The target was a cupin domain-containing protein.

Target sequence: MSIETSRPVQQRTVETVSARAVTDEGAAQIQIREVFTGKDGAPTFAMRRFDVAPGGHTPFHVHAWEHEVYILDGEGELRLEDGVRPFKKGDALMVPAGVRHQFAGTQRGSLQFLCMIPVQENC

Starting nanobody, numbered sequentially along the chain: QVQLQESGGGLVQPGGSLRLSCAASGRTIRGIIASWFRQAPGKEREFVAVAYPRGGRTFYADSVQGRFTVSRDDAKNTVYLQMNSLKPEDTAVYYCAIPEDDNLVLGPQYWGQGTQVTVSA

All structures and binding outcomes here were predictions, with no affinity measurements to support them.

## Mutant 1: L106->I

Binder L106, in CDR3, rested against target V22, D24 and P59. With isoleucine there, the model found binding about as likely as before. I106 only grazed D24, while binder F37 picked up target A64. The leucine's contacts appeared to be dispensable, and the starting design remained the template.

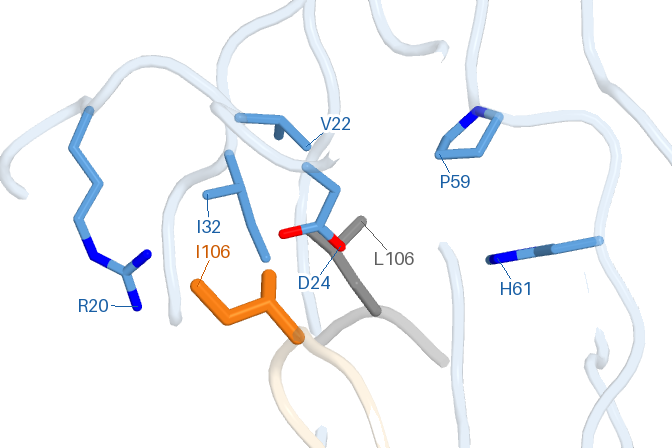
L106->I near target V22, D24 and P59, with the old side chain in gray, the new one in orange and target residues in blue. The close-ups each come from a single predicted structure, whose polar contacts are dashed; the discussion ignores those that don't recur across predictions.

## Mutant 2: L104->A

The CDR3 leucine at 104 lay against target W65, I117, P118 and Q120. Shortening it to alanine made the design less likely to bind, by the model, and the edit was dropped. No reliable pose emerged. A methyl group probably could not cover the largely nonpolar patch that leucine had reached.

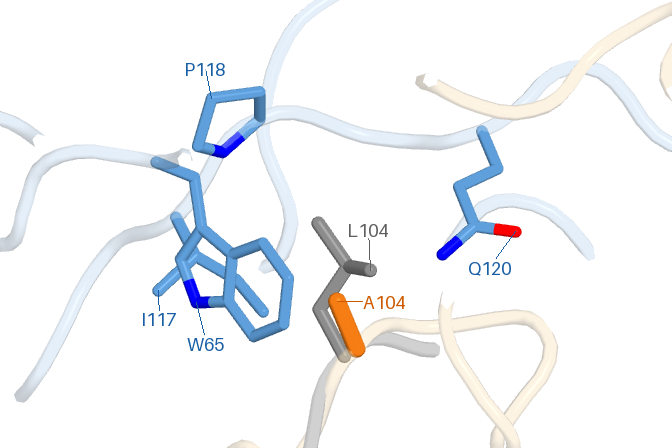
L104->A with target W65, I117, P118 and Q120.

## Mutant 3: V105->A

Binder V105, also in CDR3, contacted I32 on a target strand. The predicted chance of binding was essentially unchanged by alanine, so the template stayed. A105 brushed target R48 and I117, and binder F37 again gained target A64. Unlike its neighbor at 104, this position seemed to need little hydrophobic bulk.

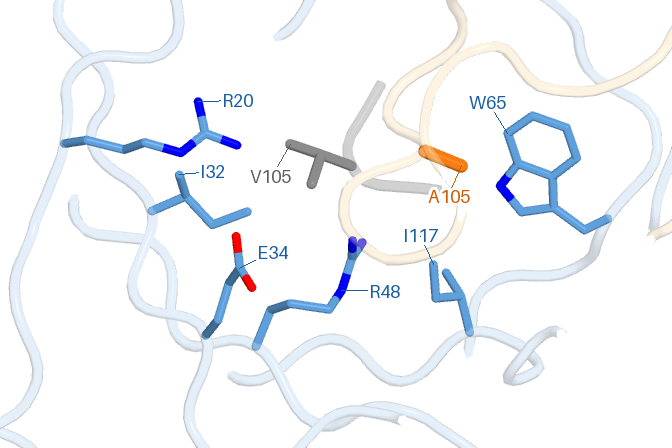
V105->A with target I32, R48 and I117.

## Mutant 4: I33->F

In CDR1, binder I33 sat against target W65 and P118 and made a backbone hydrogen bond to Q120. The model rated the phenylalanine mutant more likely to bind, and it became the template. F33 kept those interactions and added packing against Q120, suggesting that the flat ring covered this surface more fully. Elsewhere, a close approach between binder E44 and the like-charged target E81 disappeared, which may also have helped.

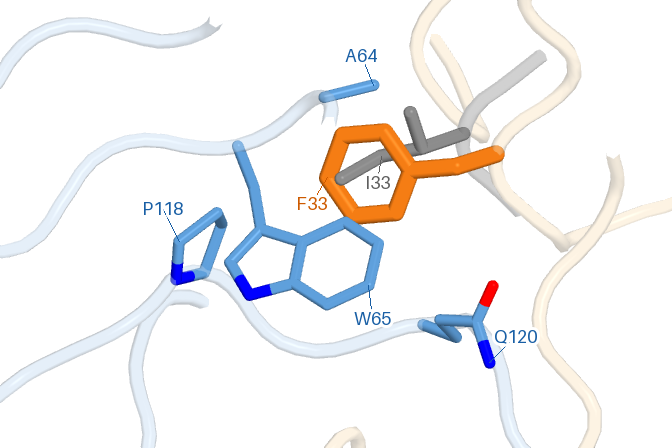
I33->F with target W65, P118 and Q120.

## Mutant 5: Y52->K

Binder Y52, in CDR2, formed a hydrogen bond with target E66. Lysine left the design less likely to bind in the model and was not kept. K52 did form a salt bridge with E66, and binder Q109 gained contact with target W65. The new contacts did not explain the loss, although a flexible, strongly hydrated lysine may have been a poor exchange for a rigid ring.

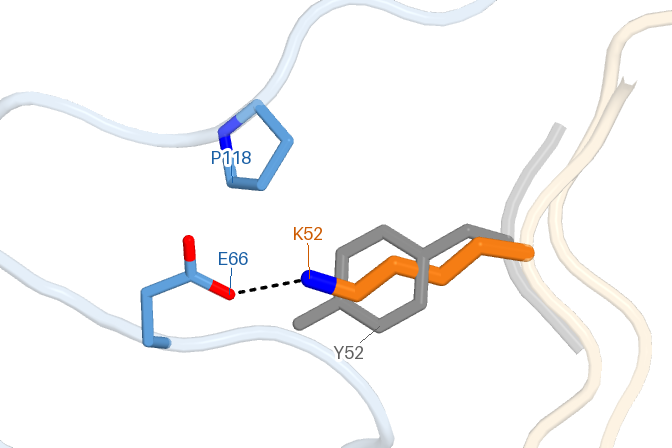
Y52->K with target E66 and P118.

## Mutant 6: G31->E

The backbone of binder G31, in CDR1, was hydrogen-bonded to that of target E121. By the model, the glutamate mutant was far less likely to bind, and it was discarded. Its placement was too uncertain to assign contacts. A side chain may have obstructed the close backbone approach or disfavored a conformation open to glycine, and its charge could have repelled E121.

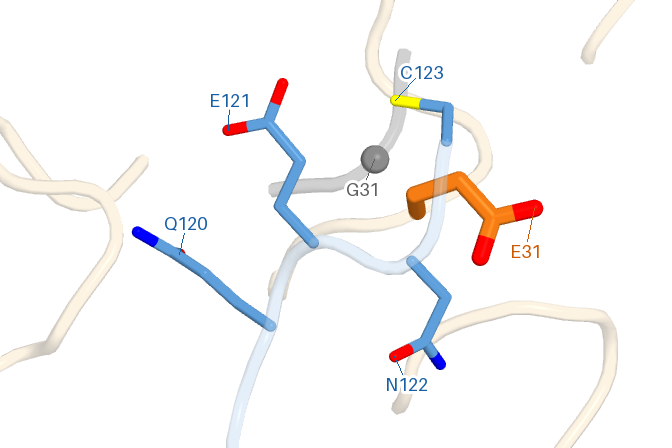
G31->E with target Q120, E121 and N122.

## Mutant 7: N103->D

In the template, CDR3 residue N103 made only glancing contact with target E34, T37, K39, R48 and I117. Aspartate made no real difference to the modelled likelihood of binding and was not adopted. D103 lay near the like-charged E34, and binder L104 lost a backbone hydrogen bond to target R48. Neither change appeared costly.

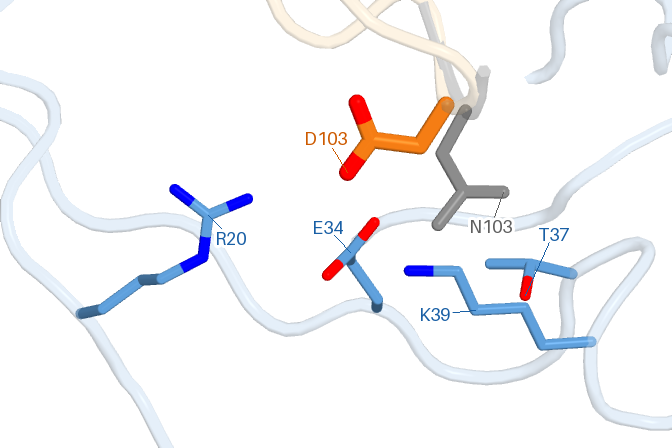
N103->D with target E34, T37 and K39.

## Mutant 8: V50->I

Binder V50, in CDR2, lay against A64 in a target loop. Binding became far less likely with isoleucine, according to the model, so valine stayed. The mutant could not be placed with confidence. Since the edit added just one carbon, the fit against A64 was probably already tight.

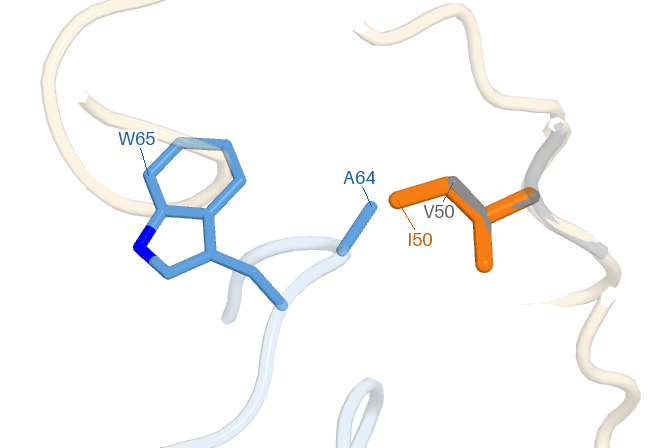
V50->I with target A64 and W65, the mutant laid onto the template's pose.

## Mutant 9: S35->G, Y52->N, P53->Q

Binder S35, in CDR1, skimmed target A64, while in CDR2 Y52 hydrogen-bonded to target E66 and P53 contacted target Q120. Together the edits made predicted binding much less likely, and all were dropped. No dependable complex was obtained. Losing the tyrosine's reach or the proline's rigidity, or loosening the backbone with glycine, could each have contributed, but the effects could not be separated.

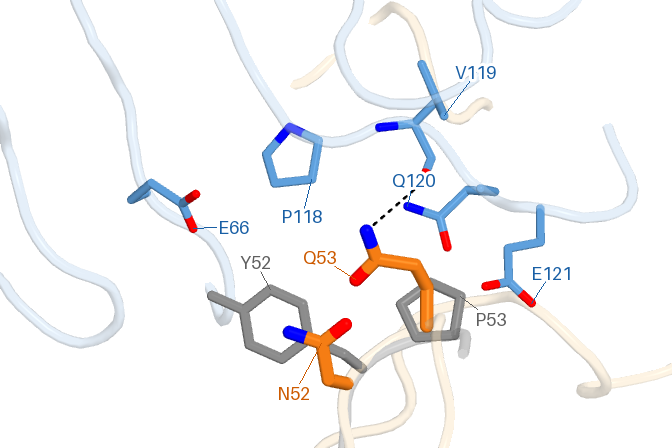
Y52->N and P53->Q with target E66, P118 and Q120.

## Mutant 10: F33->W

Binder F33 covered target W65, P118 and Q120, with a backbone hydrogen bond to Q120. The model judged the tryptophan mutant far less likely to bind, and phenylalanine was retained. The binder no longer had a well-defined pose. Taken with mutant 4, this suggested a space that suited a single ring better than isoleucine but could not hold the larger indole.

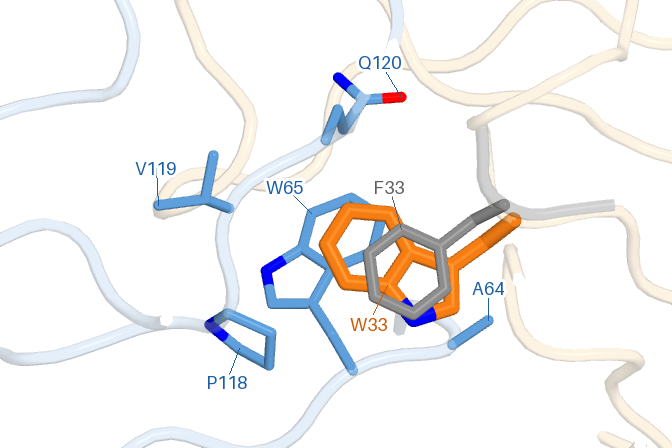
F33->W with target W65, P118 and Q120.

## Mutant 11: N103->D, V105->N, P108->S

All these edits fell in CDR3. Binder N103 lay loosely near target E34, K39 and their neighbors, V105 contacted target I32 and made a backbone hydrogen bond to R48, and P108 grazed target D24. The combination was more likely to bind, by the model, and became the template.

D103 formed a salt bridge with target K39 while remaining near E34, N105 hydrogen-bonded to E34 and R48, and S108 had no consistent partner. Binder Q109 gained target W65, whereas L104 lost its backbone bond to R48 and L106 left target V22 and P59. Polar side chains plausibly suited this charged patch. However, N103->D alone had been neutral, and no single edit could be credited.

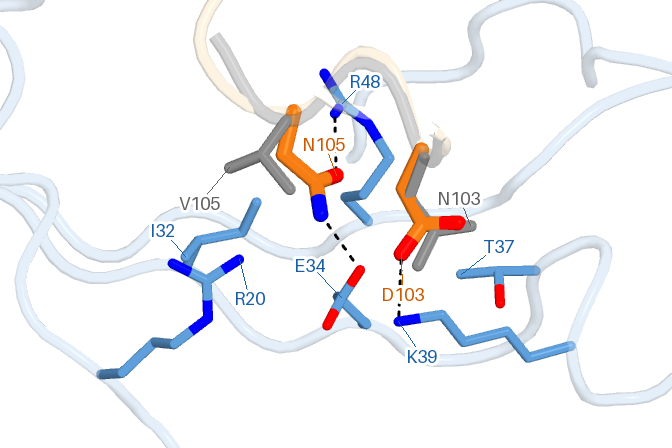
N103->D and V105->N with target E34, K39 and R48.

## Mutant 12: Q109->H

Binder Q109, in CDR3, leaned on target H63 and W65. Histidine made binding more likely in the model, and this mutant was carried forward as the template. H109 touched the same residues, so the gain did not come from new partners. A rigid, flat ring may have fitted against their aromatic side chains better than glutamine did.

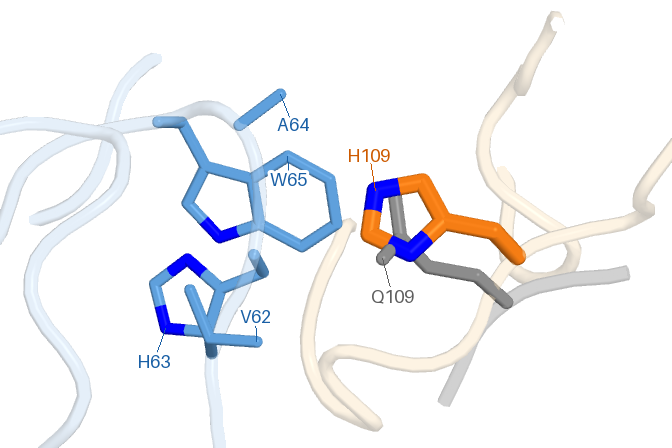
Q109->H with target H63 and W65.

## Mutant 13: L104->A

In the current template, binder L104 contacted target W65 and Q120. The alanine mutant was predicted to be far less likely to bind and was set aside. A104 lay against target E34 instead, and binder D102 came near that same acidic residue. CDR1 also lost its hold: the backbone bonds from G31 to target E121 and from F33 to Q120 vanished, as did the contact of binder I32 with Q120. New contacts by binder P99 and D103 did not compensate. The leucine thus seemed to help seat both loops.

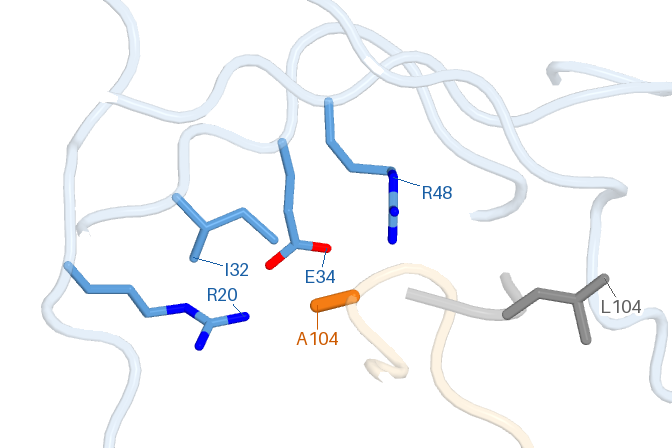
L104->A with target E34 and R48, the old binder laid onto the new pose.

## Mutant 14: D102->N

Binder D102, in CDR3, made a backbone hydrogen bond to target Q120. Asparagine left the design about as likely to bind, by the model, and the template was unchanged. N102 kept that bond and added hydrogen bonds to target Q120 and N122, while binder P53 and L106 gained contacts with target Q120 and D24, respectively. The extra bonds may simply have replaced bonds to water.

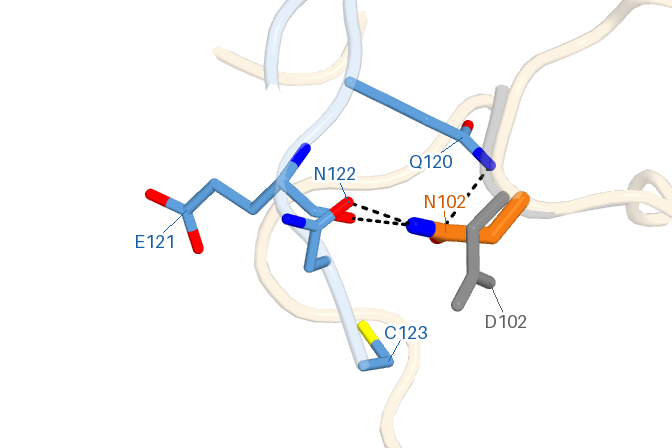
D102->N with target Q120 and N122.

## Mutant 15: F59->Y, L104->A, N105->G

Binder F59, in CDR2, lay over target P96 and A97. In CDR3, L104 contacted target W65 and Q120, and N105 hydrogen-bonded to target E34 and R48. The model made this mutant far less likely to bind, and none of its edits was kept.

The pose shifted. Y59 retained only A97, A104 moved to target R20 and E34, and G105 made a backbone bond to R48. Binder I32, F33 and D102 lost interactions with Q120, while R27 and T28 reached target N122 and C123. Because L104->A alone had caused a large loss, the other edits could not be judged.

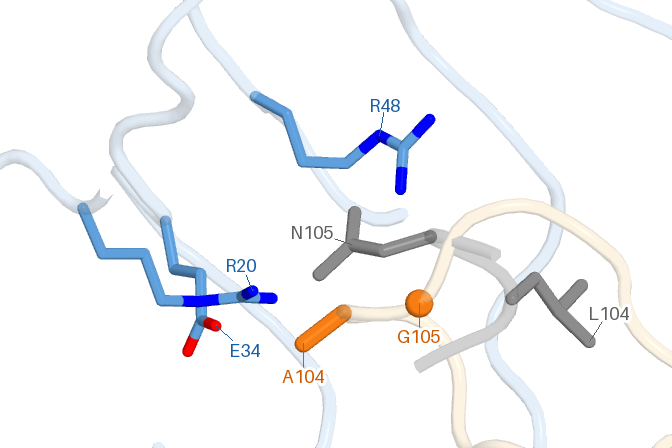
L104->A and N105->G with target R20, E34 and R48, the old binder laid onto the new pose.

## Mutant 16: G31->L, V50->I, L104->R

Binder G31 paired with the backbone of target E121, V50 met target A64, and L104 met target W65 and Q120. With these edits, binding was much less likely by the model, and the template stood. No trustworthy pose was found. V50->I had been damaging alone, leucine may have crowded position 31, and arginine brought charge to a hydrophobic contact, but their shares were unknown.

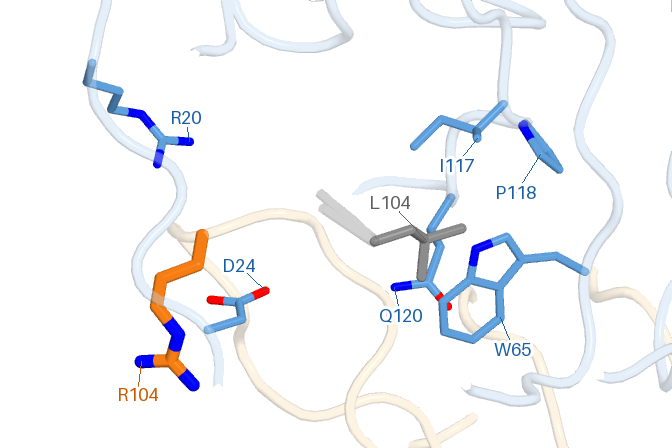
L104->R with target W65, P118 and Q120, the mutant laid onto the template's pose.

## Mutant 17: I32->W

Binder I32, in CDR1, rested on target Q120. Tryptophan made the design far less likely to bind, as modelled, and was rejected. W32 kept Q120 and also reached target N122, and binder D101 gained a backbone bond to Q120. Binder E44 again approached the like-charged target E81, but the contacts did not clearly account for so large a loss.

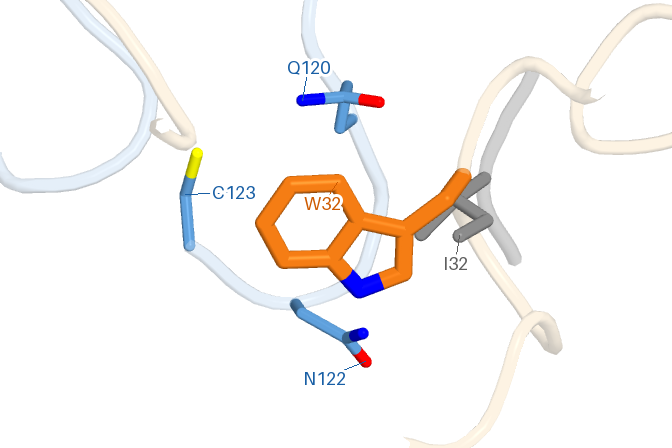
I32->W with target Q120, N122 and C123.

## Mutant 18: L104->G

This edit removed the binder side chain that lay against target W65 and Q120. The model found the mutant less likely to bind, and leucine stayed. G104 made a backbone bond to target R20, while binder N105 gave up its bonds to target E34 and R48 and moved against W65. Binder P99 and L106 gained target Q120 and V22, respectively. Glycine's flexibility may have allowed a partial refit, which would explain a smaller loss than alanine caused on this template.

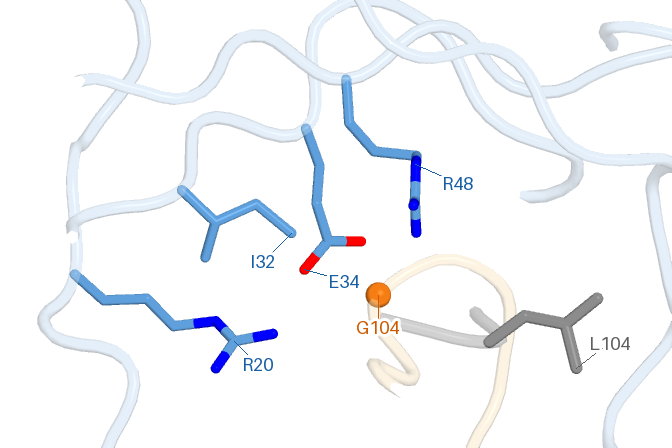
L104->G with target R20, E34 and R48, the old binder laid onto the new pose.

## Overall result

The best design was mutant 12, carrying I33->F, N103->D, V105->N, P108->S and Q109->H. By the model, it was far more likely to bind than the starting nanobody, and its interface was predicted with confidence.

Final sequence: QVQLQESGGGLVQPGGSLRLSCAASGRTIRGIFASWFRQAPGKEREFVAVAYPRGGRTFYADSVQGRFTVSRDDAKNTVYLQMNSLKPEDTAVYYCAIPEDDDLNLGSHYWGQGTQVTVSA

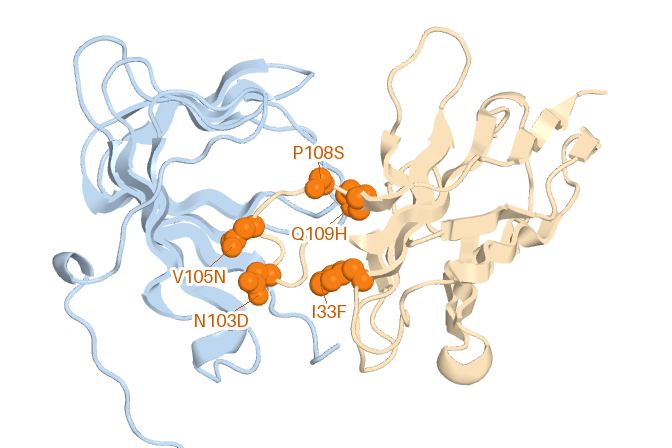
The final complex, with the target in pale blue, the binder in pale orange and side chains that differ from the start as orange spheres.

The predictions favored close, well-sized packing around target W65, P118 and Q120. This came from phenylalanine at binder position 33 and leucine at 104, with histidine at 109 against target H63 and W65. They also favored glycine at 31 for backbone pairing with target E121, isoleucine at 32, valine at 50 against target A64, and tyrosine at 52 for target E66. Aspartate at 103 and asparagine at 105 suited target K39, E34 and R48, though only as part of a combined change that included serine at 108. Binder F37, F47 and F59 supplied further aromatic packing against target loops, but were never tested individually.

The predictions disfavored shrinking L104, placing tryptophan at 32 or 33, enlarging V50, and introducing glutamate at 31 or lysine at 52. Conservative edits at 102 and 106 mattered little, and an added hydrogen bond or salt bridge did not by itself make predicted binding more likely.